The target is the response regulator receiver domain-containing protein from Alphaproteobacteria.

Target sequence: MLILLVEDEPLILMDVESALIDAGFEVIAASNGEDAVGWIERRGAEIRAVLTDIRLGGRLSGWDVGRHARQTVPTMPVVYVSGDSAGDWTSQGVPSSVMIQKPFAFAQIISAVSLLMNQSDQIGHAPSA

Starting minibinder sequence: MSEESKKKRRERLEKLKKLRDRNKENLEKLKEVSSIEDKLKVFKERNIISIQDPELLEKFSDLYQKHVLKFLDVLEEEIEKLEKKAEEEQ

A model of the two together, with the target as the first chain:
């Protein structure tokens, strides 16, 4: 199960990546929004969920990453991570996303990613004609 | 072992204990409630997650409690390991 992890703080990126790998996920790590969008364009069909910090270095924010992910894969699960208030998530977050506020425990991250990926699998499991 | 390494270990031990205590409290507060509305209050008050869909919230609550229990087991083992090292250096 391949996760795109987007976080510009190197130590946080390493810690969350390790936790996801320990939970059994494969991880593509991106340290900015531009690289994240590039990964979505190249490997979007393989990526099962996007986990992104909202404030990223560079021009693109996590909001931009989430929107691009849904433009490329309309059902892409998105989990936002924020150091600020949840206020902007209601208006800026893609539909059916969730948000986790810093500081967080890895149990929150693993549970959110697992939840949304299970929901995506239910949609893909529907009987086809 | 350098004084900087001992300070780093003490700081890590304190971080792990705070993380353990916070997660224990979250689990206890979630076990005290059964309604969707009360669970949402706990998630908001404890800054656990923002979810709008009530069906997702129930499923998250079950997954989160299961993962917290596993996480607490790992934390307790690491805390005990670091405390044993600190005692051996006295």
């Amino acid at each position: 199960m391949l996760i795109l992890l987007v976080e510009d703080e190197p130590l946080i990126l390493m810690d969350v990546e390790s936790a996801l790998i320990d939970a059994g996920f494969e991880v593509i790590a991106a340290s900015n929004g531009e690289d994240a969008v590039g990964w979505i364009e190249r490997r979007g069909a393989e990526i099962r969920a996007v986990l992104t910090d909202i404030r990223l270095g560079g021009r693109l924010s996590g909001w931009d990453v989430g929107r691009h992910a849904r433009q490329t894969v309309p059902t892409m699960p998105v989990v936002y991570v924020s150091g600020d208030s949840a206020g902007d998530w209601t208006s800026q977050g893609v539909p059916s996303s969730v948000m986790i506020q810093k500081p967080f425990a890895f149990a929150q991250i693993i549970s959110a990613v697992s939840l949304l990926m299970n929901q995506s699998d239910q949609i893909g499991h529907a009987p086809s004609a | 072992m350098s004084e900087e390494s001992k300070k780093k270990r003490r700081e890590r031990l304190e971080k792990l204990k705070k993380l353990r205590d916070r997660n224990k409290e979250n689990l206890e507060k979630l076990k005290e409630v059964s309604s969707i509305e009360d669970k949402l209050k706990v998630f908001k008050e404890r800054n656990i997650i923002s979810i709008q869909d009530p069906e997702l919230l129930e499923k998250f609550s079950d997954l989160y409690q299961k993962h917290v229990l596993k996480f607490l087991d790992v934390l307790e083992e690491e805390i005990e390991k670091l405390e044993k090292k600190a005692e051996e250096e006295q």

All structures and binding effects described here were computed, not measured.

In trial 1 the binder was modified through L63F, and its predicted affinity for the target fell sharply. L63, on the binder's third helix, had rested against target L115. With phenylalanine there, the binder could not be placed reliably on the target. A rigid aromatic ring was probably too bulky for a space that suited leucine. The starting design remained the running best.

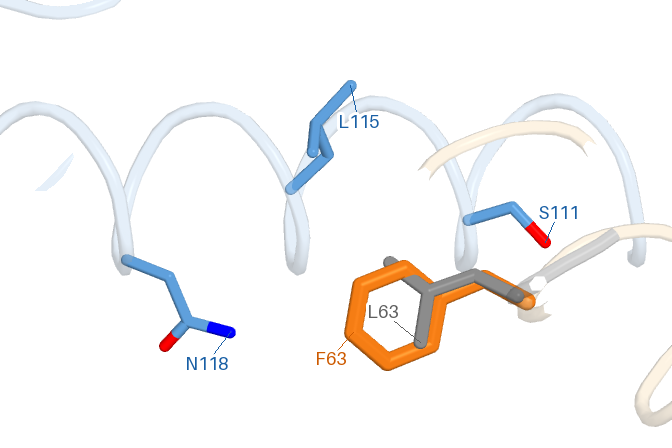
Binder edit L63F, with the old side chain in gray, the new one in orange and target S111, L115 and N118 in blue. Dashes in these pictures mark polar contacts in a single prediction; the text follows the consensus of the predictions, so the two can differ.

Trial 2 tried N47H+L63T; modelled binding dropped steeply, and neither edit was kept. The backbone of binder loop residue N47 had hydrogen-bonded to target Q108, and binder L63 had met target L115. The variant had no dependable binding arrangement. Short, polar threonine may have replaced leucine poorly, but its effect could not be separated from the histidine's.

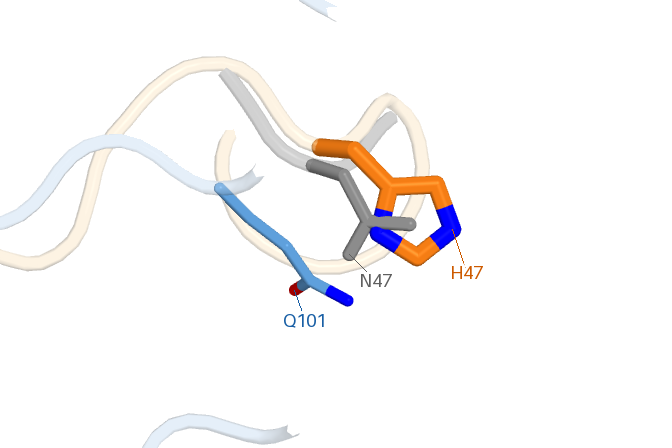
Binder edit N47H beside target Q101.

With I49L in trial 3, the running best was predicted to remain the better binder, so isoleucine stayed. Either side chain at this loop position lay against target V98 and I100, and binder N47 even gained a contact with target Q101. The contacts did not explain the loss, though isoleucine's branching near the backbone may have suited the loop better.

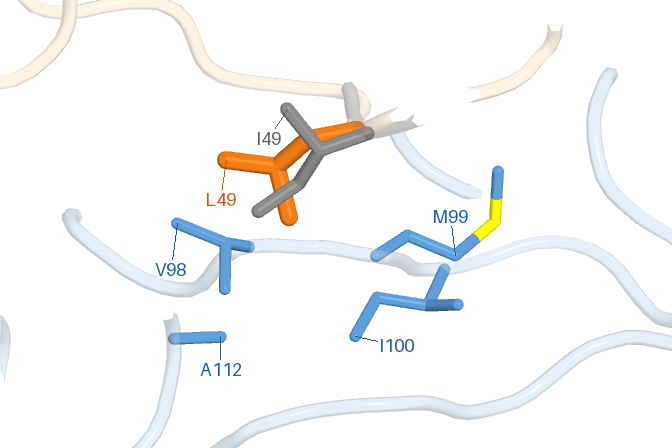
Binder edit I49L among target V98, M99, I100 and A112.

On the prediction for trial 4, F60Q made binding much weaker, and it was discarded. From the third helix, binder F60 had covered target S111, A112 and L115, whereas glutamine left no convincing complex. This largely nonpolar stretch of target helix likely needed a broad hydrophobic partner, which a flexible amide could not supply.

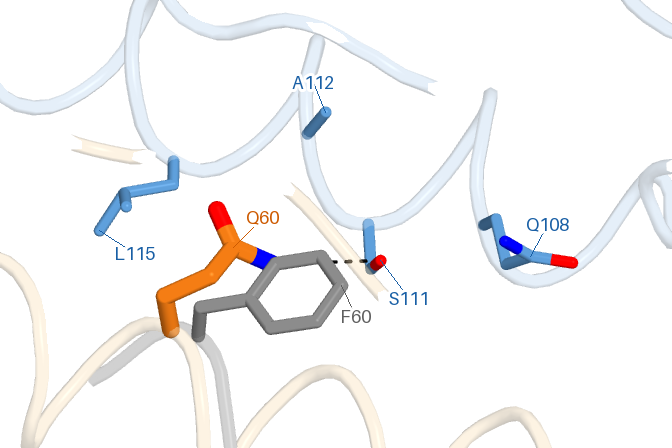
Binder edit F60Q with target Q108, S111, A112 and L115.

The L56Q edit of trial 5 helped predicted binding and entered the running best. Binder L56, on the third helix, had leaned on target L115 and Q119. Glutamine preserved those contacts and added hydrogen bonds to target Q119 and the backbone of target S96, while binder L63 gained contact with target S114. An amide seemed to suit these partly polar surroundings in this design.

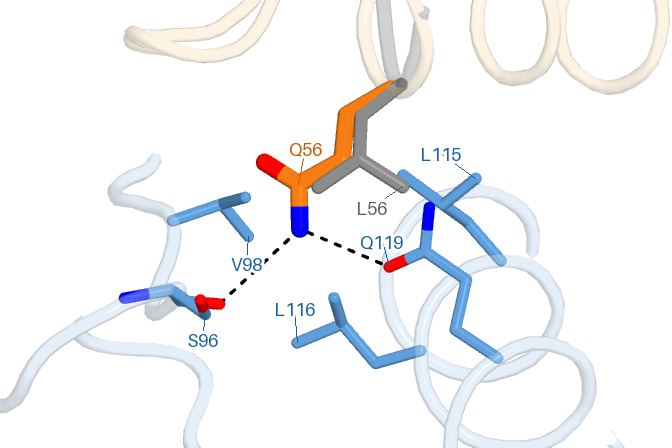
Binder edit L56Q with target S96, V98, L115, L116 and Q119.

In trial 6 the binder was altered through N47Q+L63A, and its computed affinity fell far below that of the running best. Binder N47 had by then been resting on target Q101, and binder L63 on target S114 and L115. The new glutamine only grazed target Q101 and Q108, and the alanine scarcely reached target S111. Losing leucine's nonpolar bulk was a plausible cause, although neither edit was tested alone. Both were dropped.

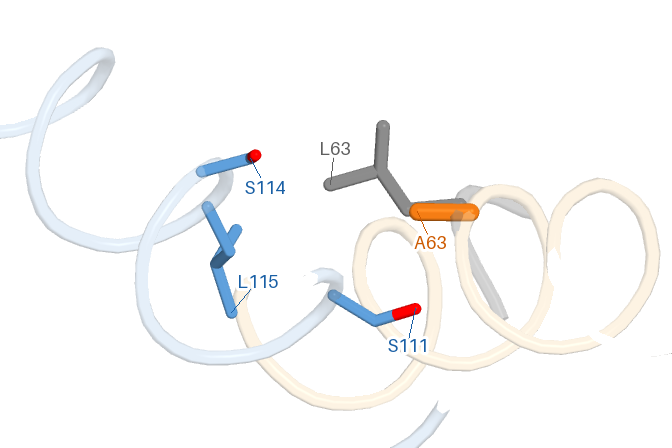
Binder edit L63A facing target S111, S114 and L115.

Trial 7 tried N23S+K59E; modelled binding rose, and both edits were carried forward. Binder position 23, on the first helix, hardly met target A105 before or after. On the third helix, E59 kept lysine's contact with target L115 and added a hydrogen bond to target N118, whose amide can donate to a carboxylate. Elsewhere, binder L19 reached target A105, and binder L63 gained packing and a backbone hydrogen bond with target S111, against which binder H67 stopped packing. The new bond made K59E the likelier contributor, but the trial did not isolate it.

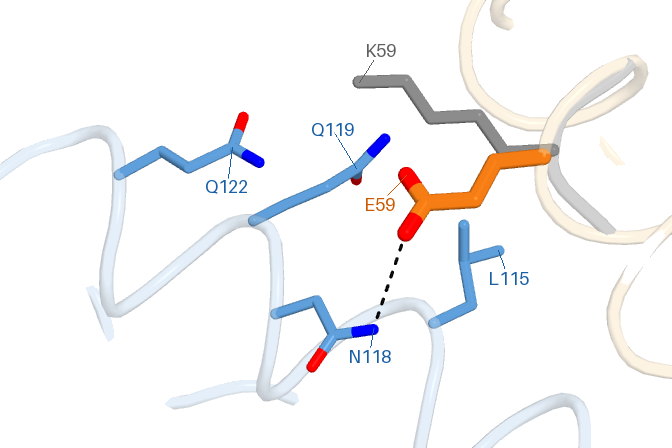
Binder edit K59E with target L115, N118, Q119 and Q122.

With Y64Q in trial 8, the running best was expected to be much the better binder, and it stood. Binder Y64, on the third helix, had lain across target A107 and Q108, its backbone hydrogen-bonding to target S111. The variant could not be positioned with confidence. Since glutamine offered the same backbone groups, the missing ring was the probable cause.

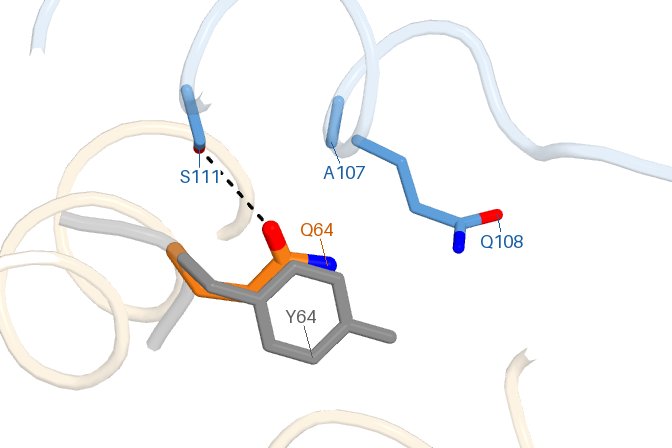
Binder edit Y64Q with target A107, Q108 and S111.

On the prediction for trial 9, Q52R made binding little different, and it was not adopted. Binder loop residue Q52 had sat against target W89. Arginine did so too, and also hydrogen-bonded to the backbone of target T90, G93 and V94. Those bonds may only have repaid the cost of ordering a long side chain and stripping water from its charge.

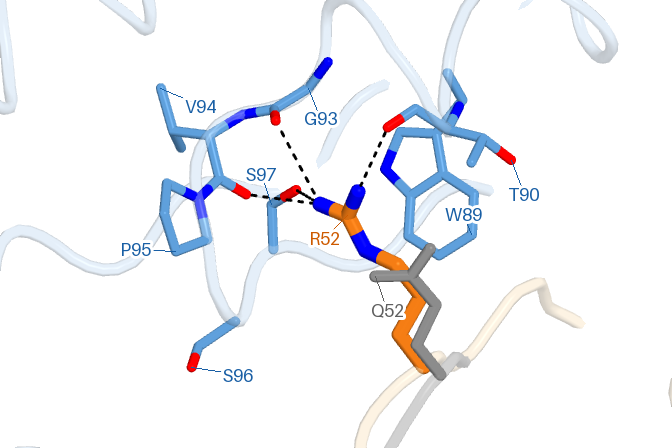
Binder edit Q52R with target W89, T90, G93, V94 and neighbouring residues.

The V68F edit of trial 10 hurt predicted binding badly and was set aside. Binder V68, on the third helix, had just brushed target A107. Phenylalanine made fuller contact with that alanine, but binder H67 lost its own contact with it. The ring may have crowded its neighbours, so that a local gain disturbed the wider fit.

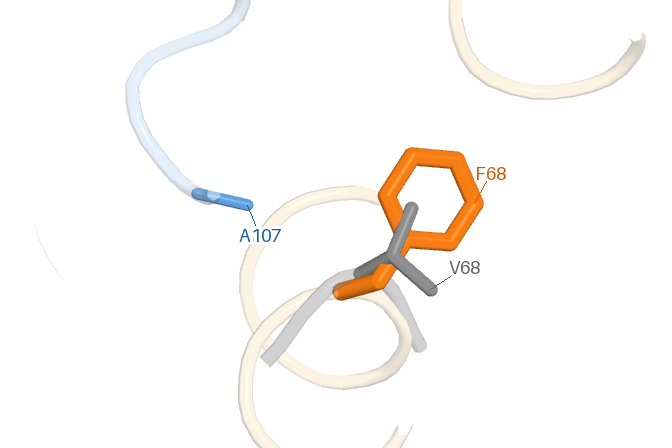
Binder edit V68F next to target A107.

In trial 11 the binder was modified through F60P+L63V, and its predicted affinity fell heavily. Binder F60 and L63 had together covered target S111, A112, S114 and L115. The variant sat differently on the target, with proline making no lasting contact and valine only skimming target A105. Proline tends to break helices and both edits removed hydrophobic bulk, so either could have contributed. Neither was retained.

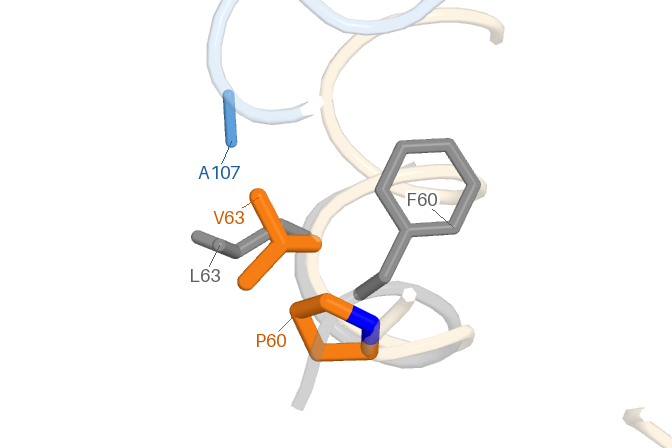
Binder edits F60P+L63V near target A107, with the old binder laid onto the new pose.

Trial 12 tried F71E; modelled binding rose, giving a new running best. Binder F71, on the third helix, had packed against target A105 and A107. Glutamate instead hydrogen-bonded to the backbone of target F106 and A107, at the start of a target helix. The first turn of a helix has unpaired backbone NH groups and a partial positive charge, which probably made a carboxylate a better match than a ring.

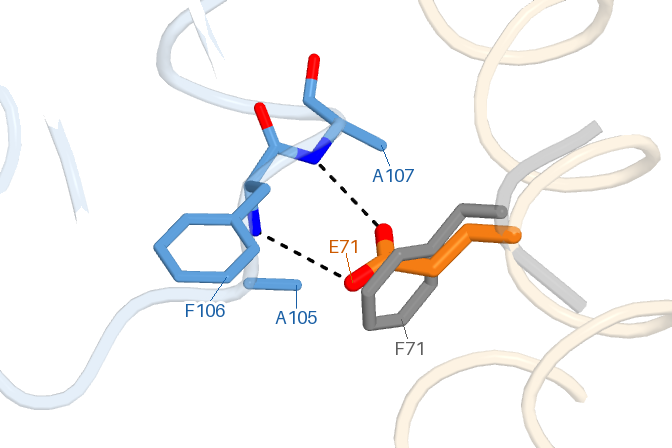
Binder edit F71E with target A105, F106 and A107.

With Y64S in trial 13, the running best was predicted to stay far ahead as a binder, so tyrosine was kept. Its packing on target A107 and Q108 and its backbone bond to target S111 gave way to a complex too uncertain to interpret. Serine, like glutamine before it, was polar and lacked a ring, strengthening the inference that this position needed a broad packing surface.

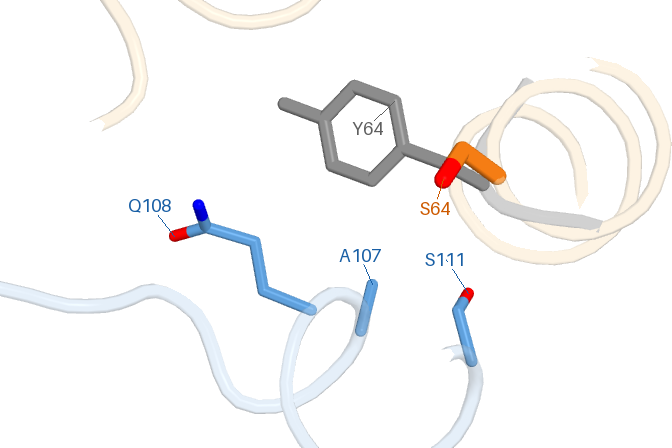
Binder edit Y64S with target A107, Q108 and S111.

On the prediction for trial 14, E71P made binding far weaker, and glutamate stayed. Binder E71 had bonded to the backbone of target F106 and A107, while the proline variant found no reliable placement. Proline's side chain could not accept those bonds, and it may also have distorted the binder's helix.

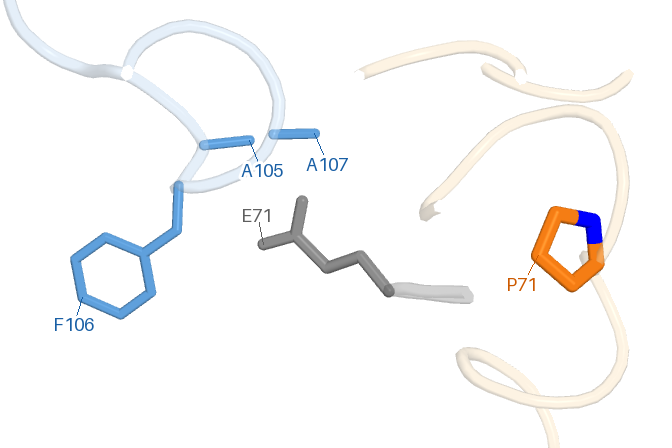
Binder edit E71P with target A105, F106 and A107, the variant laid onto the earlier design's pose.

The I49V edit of trial 15 was roughly neutral for predicted binding and was not taken up. Where isoleucine had packed against target V98 and I100, the shorter valine only brushed target V98, M99 and I100. Binder Q56 lost its bond to the backbone of target S96, but binder V68 gained packing on target A107, as did binder E71 on target A105 and F106. These shifts may have cancelled out. Valine also shared the branching near the backbone that leucine had lacked.

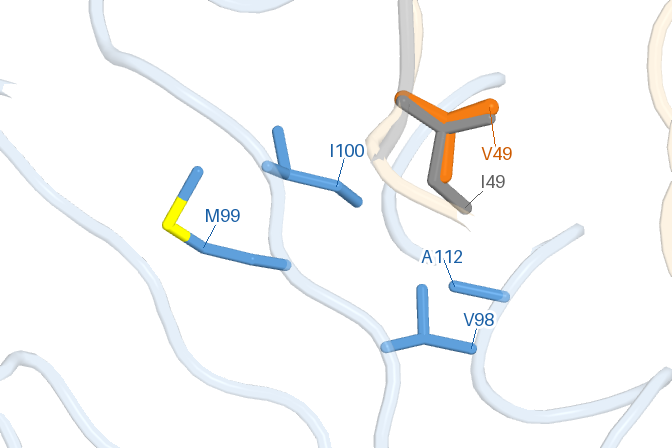
Binder edit I49V among target V98, M99, I100 and A112.

In trial 16 the binder was altered through Q56L, and its computed affinity rose, making this the running best. The restored leucine gave up hydrogen bonds to target S96 and Q119 and packed against target L115 and Q119. Binder V68 gained contact with target A107, and binder E71 with target A105 and F106. This reversed trial 5, but in a binder that now carried N23S+K59E+F71E, so the preference at position 56 apparently depended on the rest of the design. Binder E59 hydrogen-bonded to target Q119 in this variant and perhaps made glutamine less useful, though the contacts did not settle the matter.

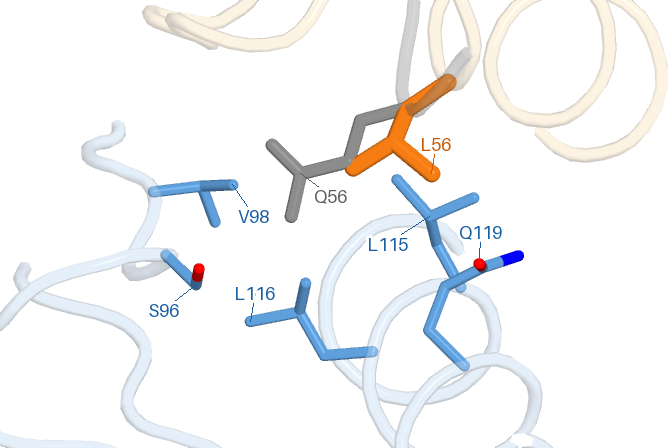
Binder edit Q56L with target S96, V98, L115, L116 and Q119.

Trial 17 tried L56A; modelled binding held about steady, and leucine was retained. Alanine still met target L115 but no longer reached target Q119, and binder R22 lost its hydrogen bond to the backbone of target P103. A large side chain at position 56 therefore seemed dispensable in this design.

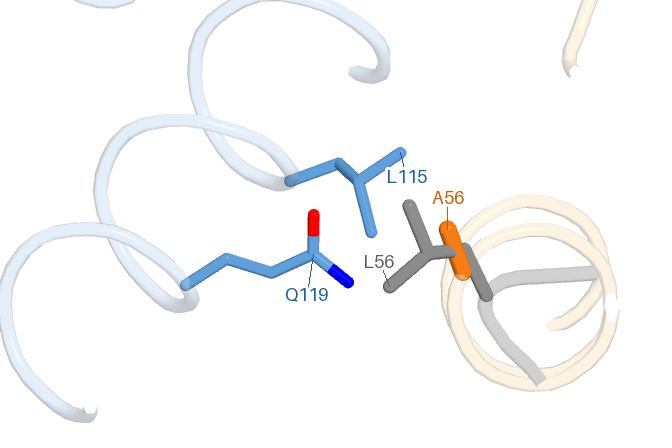
Binder edit L56A with target L115 and Q119.

The best design overall came from trial 16. It differed from the start by N23S+K59E+F71E and was predicted to bind far better, with a confidently modelled interface.

Final sequence: MSEESKKKRRERLEKLKKLRDRSKENLEKLKEVSSIEDKLKVFKERNIISIQDPELLEEFSDLYQKHVLKELDVLEEEIEKLEKKAEEEQ

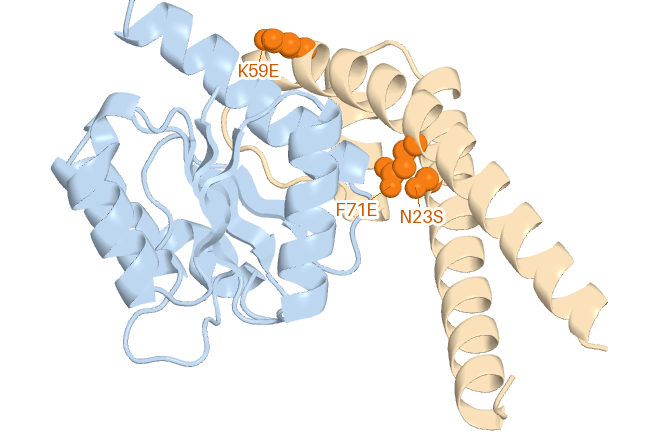
The whole final complex, with the target in pale blue, the binder in pale orange and the side chains that differ from the start as orange spheres.

The predictions favored a binder that laid a hydrophobic helix face along the target helix bearing A107, S111, A112 and L115. Binder F60, L63 and Y64 appeared to carry this interface, with aromatic rings preferred at 60 and 64 and leucine at 63. Alongside them, the binder's loop paired the backbone of S50 with that of target M99. It did best with isoleucine or valine at 49, near target V98, and accepted glutamine or arginine at 52, against target W89.

At the ends of that face, the predictions favored well-placed hydrogen-bond acceptors: glutamate at binder position 71 for the backbone of target F106 and A107 and, less certainly because it arrived with N23S, glutamate at 59 for target N118 and Q119. Binder position 56 was permissive, with its best residue depending on context. The changes to avoid were aromatic bulk at binder positions 63 and 68, small or flexible polar replacements for the rings at 60 and 64, proline in the contacting helix and, probably, shorter side chains at 63. Extra hydrogen bonds alone did not guarantee stronger predicted binding.